Interviewer: The target is an archaeal cytidine deaminase, with this sequence: MRPSWDEYFMRLAYLVSTRATCTRRKVGAVIVKDRRVLATGYNGPPKGLAHCDVTGCIREELDIPSGERHELCRGLHAEQNAIIQAAVHGVSIKDATIYVTNHPCVVCAKMIINAEITLSMRSSWRSTMFLLSL

The starting design is a 92-residue minibinder: DYYYKFPSKKEMTERLKEFKERRKKLGVSEKVLKKFKKALEALEKVLKEGNPSKASVAMLFVNDFLEFAEKKPSLEEEAERFLDDFFEVLDQ

The two are predicted to dock like this:
């Protein structure tokens, strides 16, 4: 069966998340306008720095519960990396839609608002796995 | 078939009604229910502002609170964090 555009782009966001190297959580994001993918991002360290699957997750080494002390993580969030990729490539994302595999944190939510992009309603993708990976 | 776009007034009204009905069935404490009622009031104001980005974020946070609280009502502190984050995102 042919997927809806929202389903299609959410599946793309999940595929993007498979590139993430975080040992605790893999997050993907795609930014779309006029049915074209303008940017993608997955959580991970800044370019040129070692990834968590090589160095280990500092939050796991310190026994920090999942979802806490994100400031200690070496990586950027998928939403952040997608927005930055658009900026690096000089692509306007105003009025685009961002699809994200996980609930955005406060910082990413504020960035989405300031970028003037719309966060996709995920009613057709609601599942226990979405919420558990928060 | 459908691109995300700013909901019509009818769609906003229907979505708010759905959230209010789901609130009535939550198995969380009165404290959390009262905070969620305030969140629904804030969401209604955001929807009337007409900013699509802000509205989409606000609706997602409310929806994700409801999905979490419906599935894990005994984890009230975790559910409450969704609401705390919602107010922090919307607070200037």

Where do they meet?

Designer: The binder's third helix lies across a largely hydrophobic target patch that includes Ala109, Ile112, Ile113, Leu119 and Met121, and its Ser53 and Ser56 hydrogen-bond to the target backbone. The fourth helix covers target Val106, and the N-terminal loop also makes contact. All structures and outcomes here are predictions, with no measured affinities behind them.

Interviewer: With that as the parent sequence, what does Arg15Val+Ser53Gly do?

Designer: It is predicted to destabilize the complex greatly. Val15, in the first helix, reaches target Trp125 as the binder shifts. But Ser53 rests against target Ile113 and Glu116 and bonds to the Ile117 backbone, whereas glycine only grazes that area. The missing hydroxyl may be the cost.

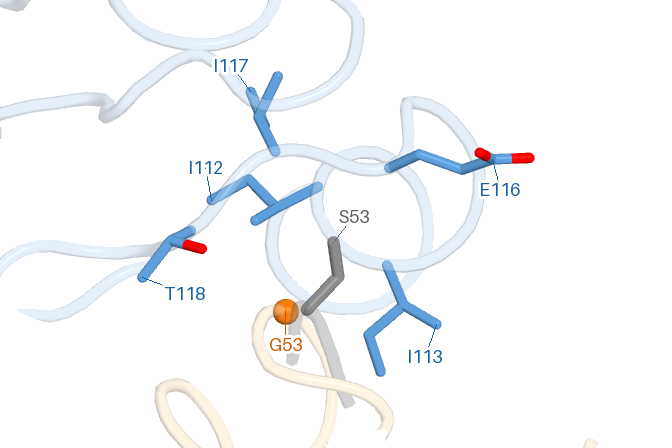
Ser53Gly is shown with the old residue in gray, the new in orange, and target residues including Ile113, Glu116 and Ile117 in blue. The close-ups each come from a single predicted structure, whose polar contacts are dashed; the text goes by what most predictions agree on, which may be fewer bonds.

Interviewer: And Lys54Glu+Phe61Met, both in the third helix?

Designer: Strong destabilization is predicted. Glu54 keeps lysine's contact with target Ile113, but Met61 loses the ring's packing against target His103 and Ala109, and the binder moves. A flexible chain may replace a flat ring poorly, though the charge reversal could also matter.

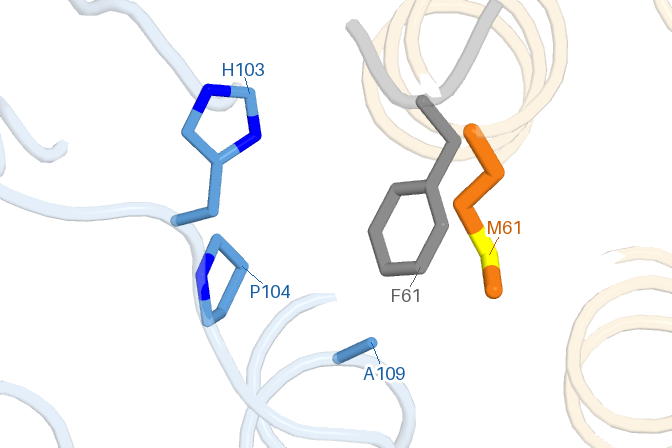
Phe61Met is shown beside target His103, Pro104 and Ala109.

Interviewer: What about Pro52Leu+Lys72Phe?

Designer: This variant is predicted to destabilize the complex severely. Either residue at 52 only brushes target Thr118. Phe72 gives its loop a new contact with target Leu131, while Ser56 stops packing against target Leu119. The contacts hardly explain so large a loss; proline may help shape the third helix's start.

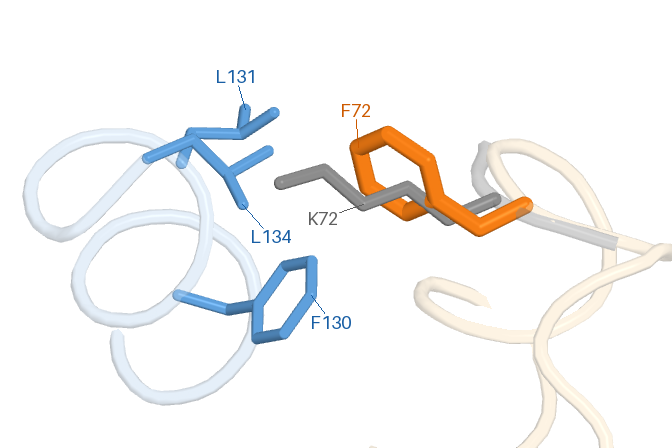
Lys72Phe appears near target Phe130, Leu131 and Leu134, with the parent overlaid on the new pose.

Interviewer: How does Ser56Ala+Phe61Leu fare?

Designer: It is predicted to destabilize the complex greatly, and no reliable bound arrangement emerges. Alanine lacks the hydroxyl that bonds to target Leu119's backbone, and leucine removes the ring beside target His103 and Ala109. Either loss could be responsible.

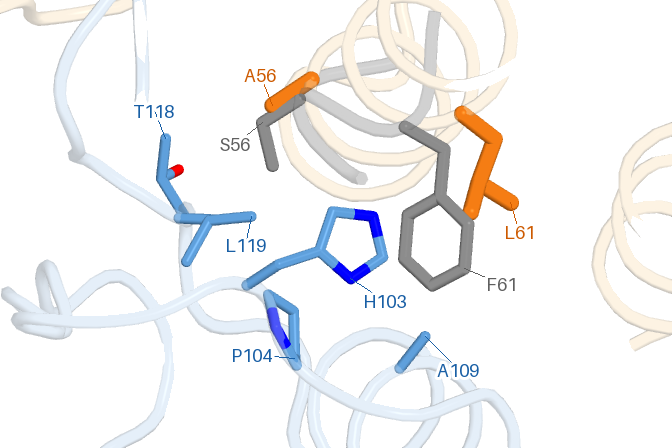
Ser56Ala+Phe61Leu is shown with target His103, Ala109, Thr118 and Leu119.

Interviewer: In the fourth helix, what about Asp85Leu+Glu88Asp?

Designer: A large destabilization is predicted. Both parent residues lie against target Val106, but the variant cannot be placed with confidence. Although leucine might seem a natural partner for valine, the original charge or reach may matter more.

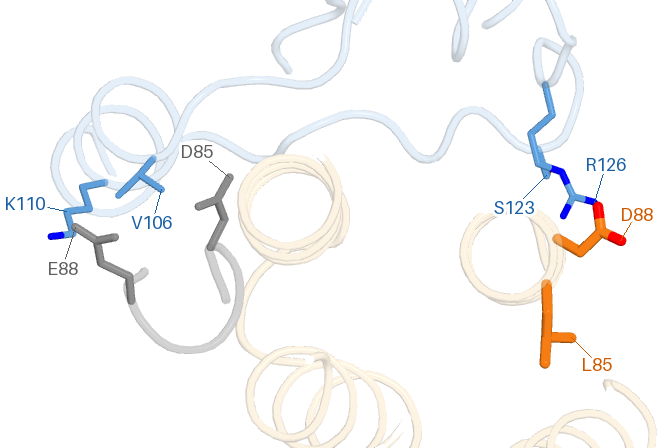
Asp85Leu+Glu88Asp is overlaid on the parent's pose near target Val106 and Lys110.

Interviewer: And Asp1Gln+Ser53Ala?

Designer: That is predicted to destabilize the complex. The binder shifts, and its previously free first residue meets target Arg122. Ala53 touches target Glu116 and Ile117 but cannot make serine's hydrogen bond, again suggesting that the hydroxyl matters.

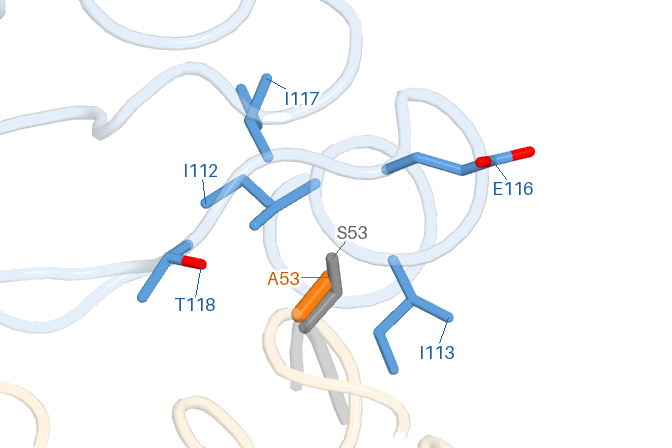
Ser53Ala is shown among target Ile113, Glu116 and Ile117.

Interviewer: What happens with Ser53Leu+Glu67Asp?

Designer: The complex is predicted to be much less stable, with no dependable pose. Leucine puts bulk where serine bonds to the target backbone and may crowd it. Glu67, in the third helix, only skims target Ser127 and Leu131 in the parent, so position 53 is the likelier cause.

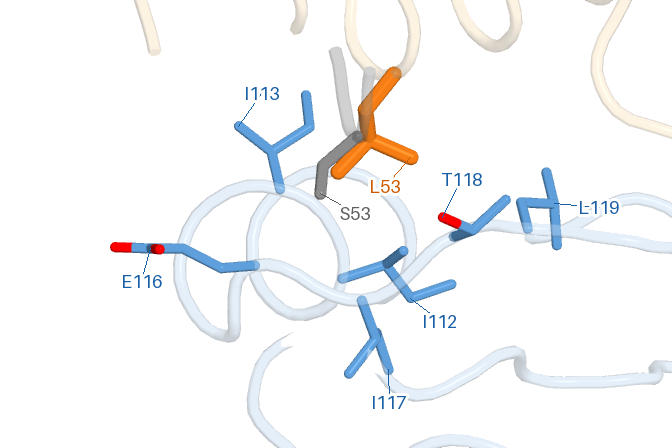
Ser53Leu is shown with target Ile112, Ile113, Glu116 and Ile117.

Interviewer: What about Tyr3Phe+Ser56Asn?

Designer: Predicted stability is about unchanged, so the parent sequence stays. Loop residue 3 leaves target Trp5 and Arg35 for Asp6, Met10, Met121 and Arg122, while the Asn56 amide preserves the bond to target Leu119's backbone. In the shifted pose, Asn63 and Asp64 gain hydrogen bonds to target Ser123, but Val57 and Leu60 lose some packing. These changes may cancel.

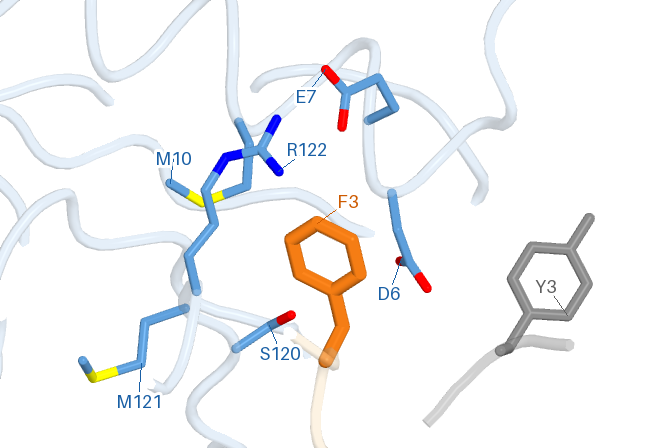
Tyr3Phe appears near target Asp6, Met10, Met121 and Arg122, with the parent overlaid on the new pose.

Interviewer: And Ser56Glu+Val57Ala?

Designer: The pair is predicted to destabilize the complex sharply, leaving its geometry uncertain. Charged glutamate cannot donate a hydrogen bond as serine can, and alanine trims a side chain that sits against target Ile112, Ile113 and Leu119. Both plausibly hurt.

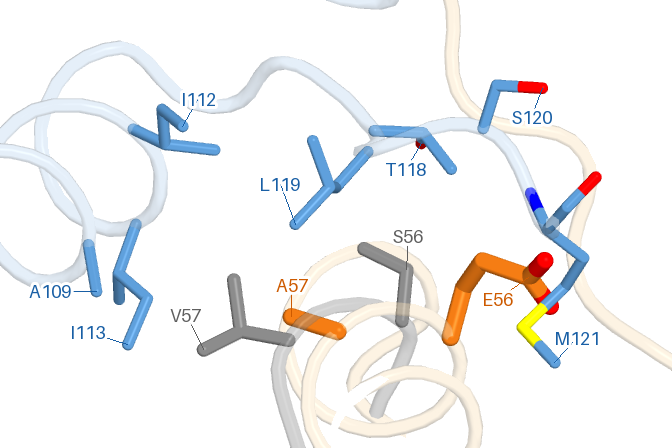
Ser56Glu+Val57Ala is overlaid on the parent's pose beside target Ile112, Ile113 and Leu119.

Interviewer: What about Tyr3Ile+Ser56Asn?

Designer: This is predicted to stabilize the complex, and it becomes the parent sequence. Residue 3 trades target Trp5 and Arg35 for the target helix bearing Asp6, Glu7 and Met10. Asn56 keeps the bond to target Leu119, and Tyr4's backbone gains one to target Ser120. Only residue 3 differs from Tyr3Phe+Ser56Asn, so isoleucine accounts for the advantage over that variant, perhaps because its compact, branched shape seats the loop better.

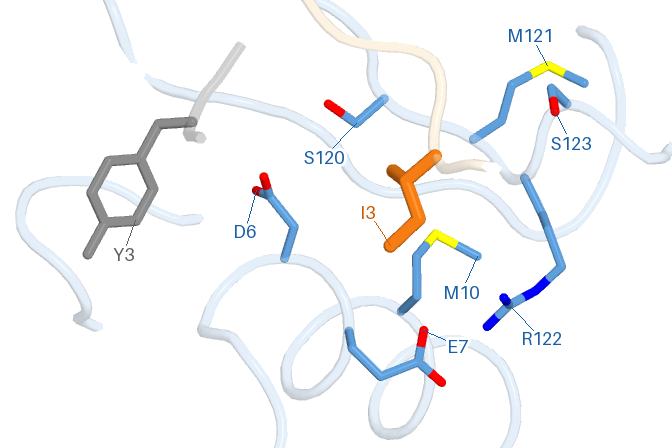
Tyr3Ile appears near target Asp6, Glu7 and Met10, with the earlier binder overlaid on the new pose.

Interviewer: From that parent, what does Asn56Tyr+Phe68His do?

Designer: It is predicted to destabilize the complex greatly, with no trustworthy placement. Tyrosine is probably too large to reproduce asparagine's bond to target Leu119. Further along the third helix, histidine puts a polar ring where Phe68 meets the target's hydrophobic Met129 and Leu132.

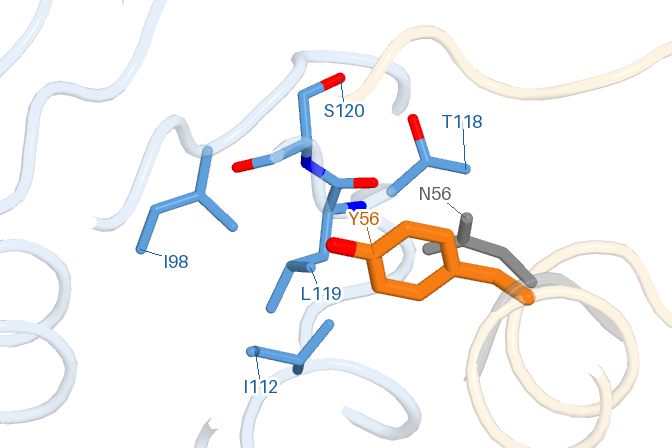
Asn56Tyr is overlaid on the parent's pose near target Thr118, Leu119 and Ser120.

Interviewer: And the loop mutations Lys5Met+Lys72Ser?

Designer: They are predicted to be strongly destabilizing. Lys5 forms a salt bridge with target Asp6, whereas neutral methionine merely brushes target Ser120. The binder shifts, and Tyr2 loses its backbone pairing with target Ser123. Position 72 has no lasting contact either way, which points toward the lost bridge.

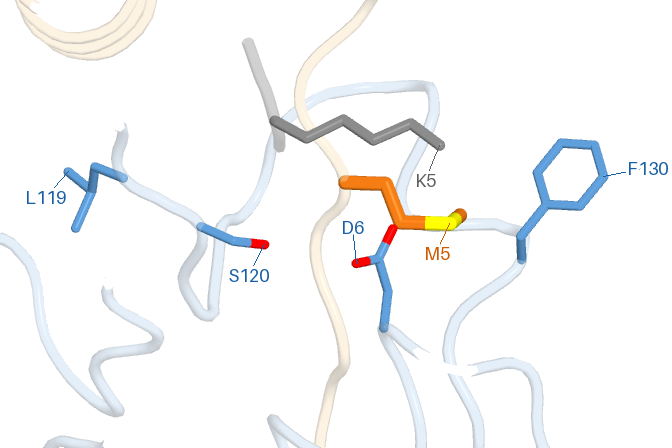
Lys5Met is shown with target Asp6, Leu119 and Ser120.

Interviewer: How about Asp85Val+Gln92Arg?

Designer: The prediction is a far less stable complex, with an unresolved pose. Valine removes the acid beside target Val106, and arginine adds positive charge where the terminal Gln92 meets target Lys110. Repulsion from that lysine is one possible reason.

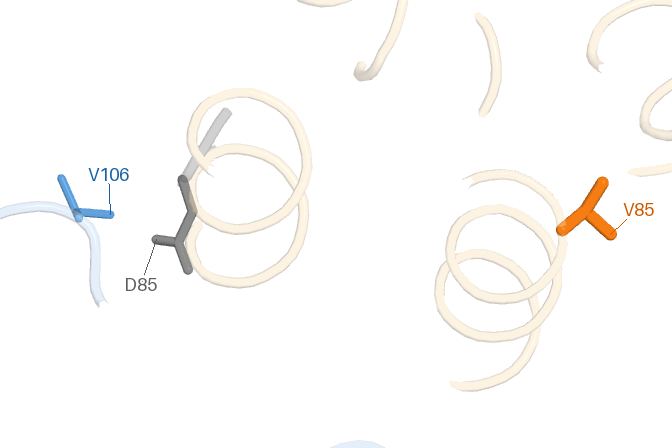
Asp85Val is overlaid on the parent's pose beside target Val106.

Interviewer: What does Tyr2Leu+Leu60Tyr do?

Designer: It is predicted to destabilize the complex. Leu2 keeps the backbone pairing with target Ser123 but loses the packing there. In the third helix, Tyr60 gains a hydrogen bond to target Met121's backbone while giving up leucine's contacts with target His103 and Pro104. The new bond apparently does not repay the lost fit.

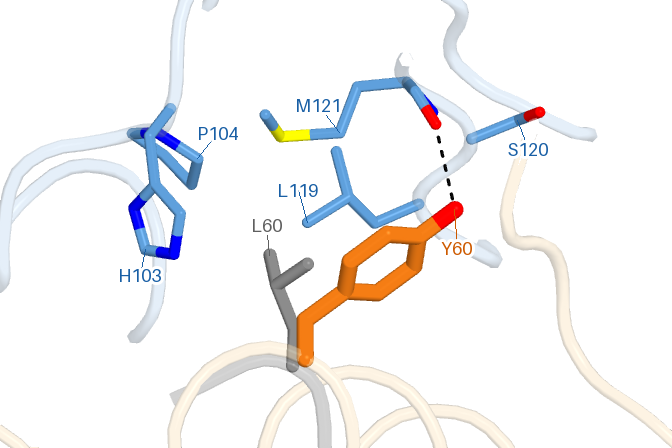
Leu60Tyr is shown among target His103, Pro104, Leu119 and Met121.

Interviewer: And Pro7Asn+Ala58Gly?

Designer: These mutations are predicted to stabilize the complex, and both enter the parent sequence. Neither loop position 7 nor third-helix position 58 holds a target contact, before or after. Yet the N-terminal loop rearranges: Ile3 takes over the backbone pairing with target Ser123, Tyr2 moves to target Arg122, and Tyr4 meets target Asp6. Removing proline may free the loop to settle, but the two mutations' effects cannot be separated.

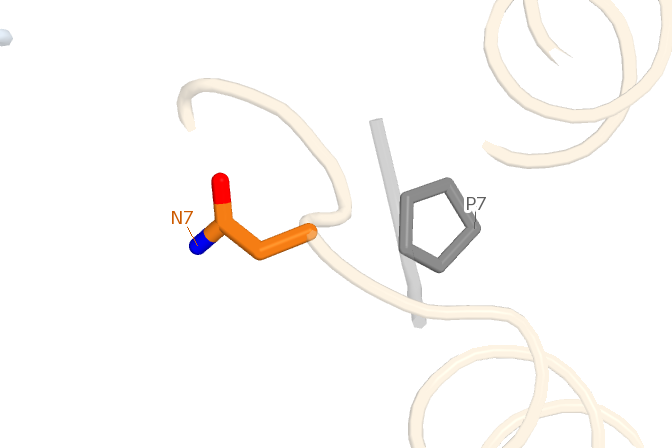
Pro7Asn is shown with no target residue near enough to draw.

Interviewer: On this background, what about Ser53Gly+Lys72Leu?

Designer: It is predicted to destabilize the complex greatly. Ser53 now bonds to the backbones of target Ile112 and Ile117, which glycine cannot reproduce. Leu72 loses lysine's faint contact with target Trp125 and Met129, the binder shifts, and the N-terminal loop returns to its earlier pairing. The serine again seems important.

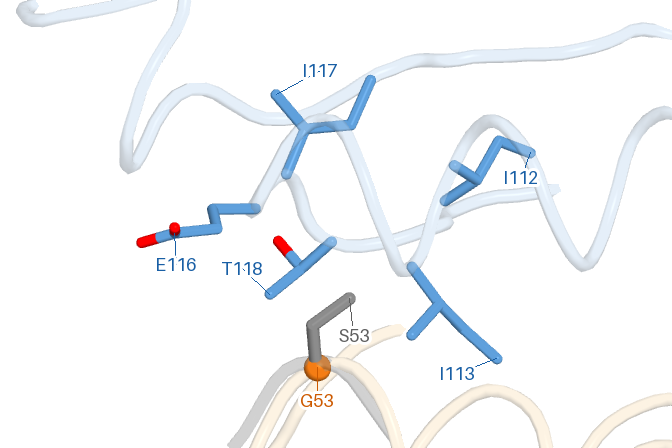
Ser53Gly is shown beside target Ile112, Glu116 and Ile117.

Interviewer: And Asp85Ala+Gln92Lys?

Designer: Marked destabilization is predicted. Ala85 scarcely reaches target Val106, where aspartate packs. Lys92, like glutamine, only grazes target Lys110, but brings a like charge to it. Ile3 also loses its pairing with target Ser123, a distant change that the local contacts do not explain.

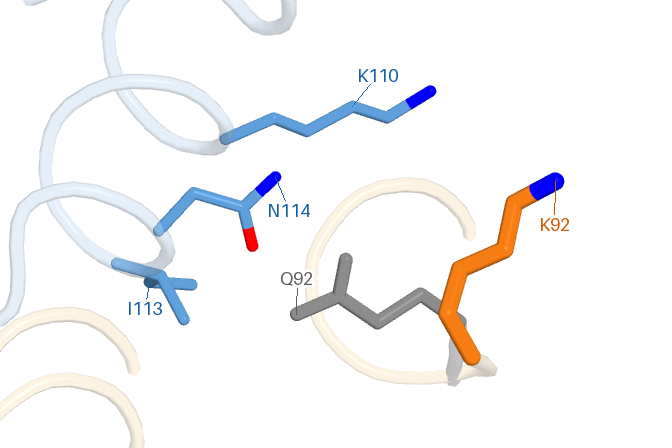
Gln92Lys is shown near target Lys110, Ile113 and Asn114.

Interviewer: Which design comes out best overall?

Designer: The one carrying Tyr3Ile+Pro7Asn+Ser56Asn+Ala58Gly, which is predicted to stabilize the complex greatly relative to the start and has a confidently modelled interface. Its sequence is: DYIYKFNSKKEMTERLKEFKERRKKLGVSEKVLKKFKKALEALEKVLKEGNPSKANVGMLFVNDFLEFAEKKPSLEEEAERFLDDFFEVLDQ

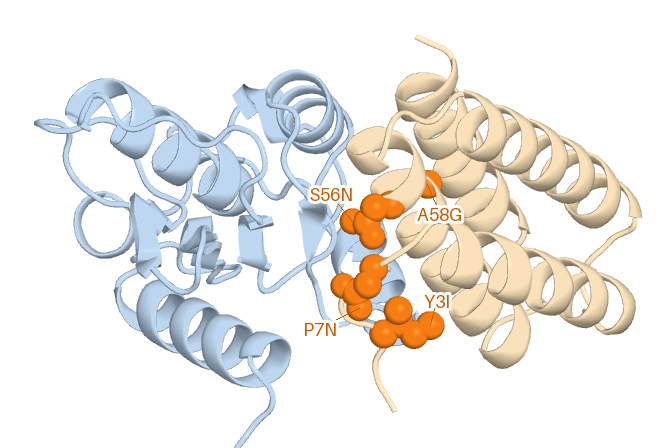
The whole final complex shows the target in pale blue, the binder in pale orange, and side chains that differ from the start as orange spheres.

Interviewer: What does this target want from a binder?

Designer: The predictions favor a helix that combines hydrophobic packing with small polar side chains bonded to the target backbone. That means serine at 53, and serine or asparagine at 56. Val57, Leu60 and Phe61 cover the patch around target Ile113, Leu119 and Ala109, Asp64 bonds to target His103 and Ser123, and Phe68 covers target Met129 and Leu132.

They also favor an N-terminal loop that pairs with the backbone of target Met121 and Ser123, with isoleucine at 3 and a positive Lys5 facing target Asp6. Asn7 and Gly58, taken together, seem to help indirectly. In the fourth helix, they favor keeping acidic Asp85 and Glu88 against target Val106, with Glu88 bridging to target Lys110.

Because the mutations come in pairs, these single-position preferences are inferences. Still, the predictions argue against removing the hydrogen-bonding groups at 53 and 56, putting bulky residues there, replacing Leu60 with tyrosine, losing the Phe61 ring, or adding positive charge near target Lys110.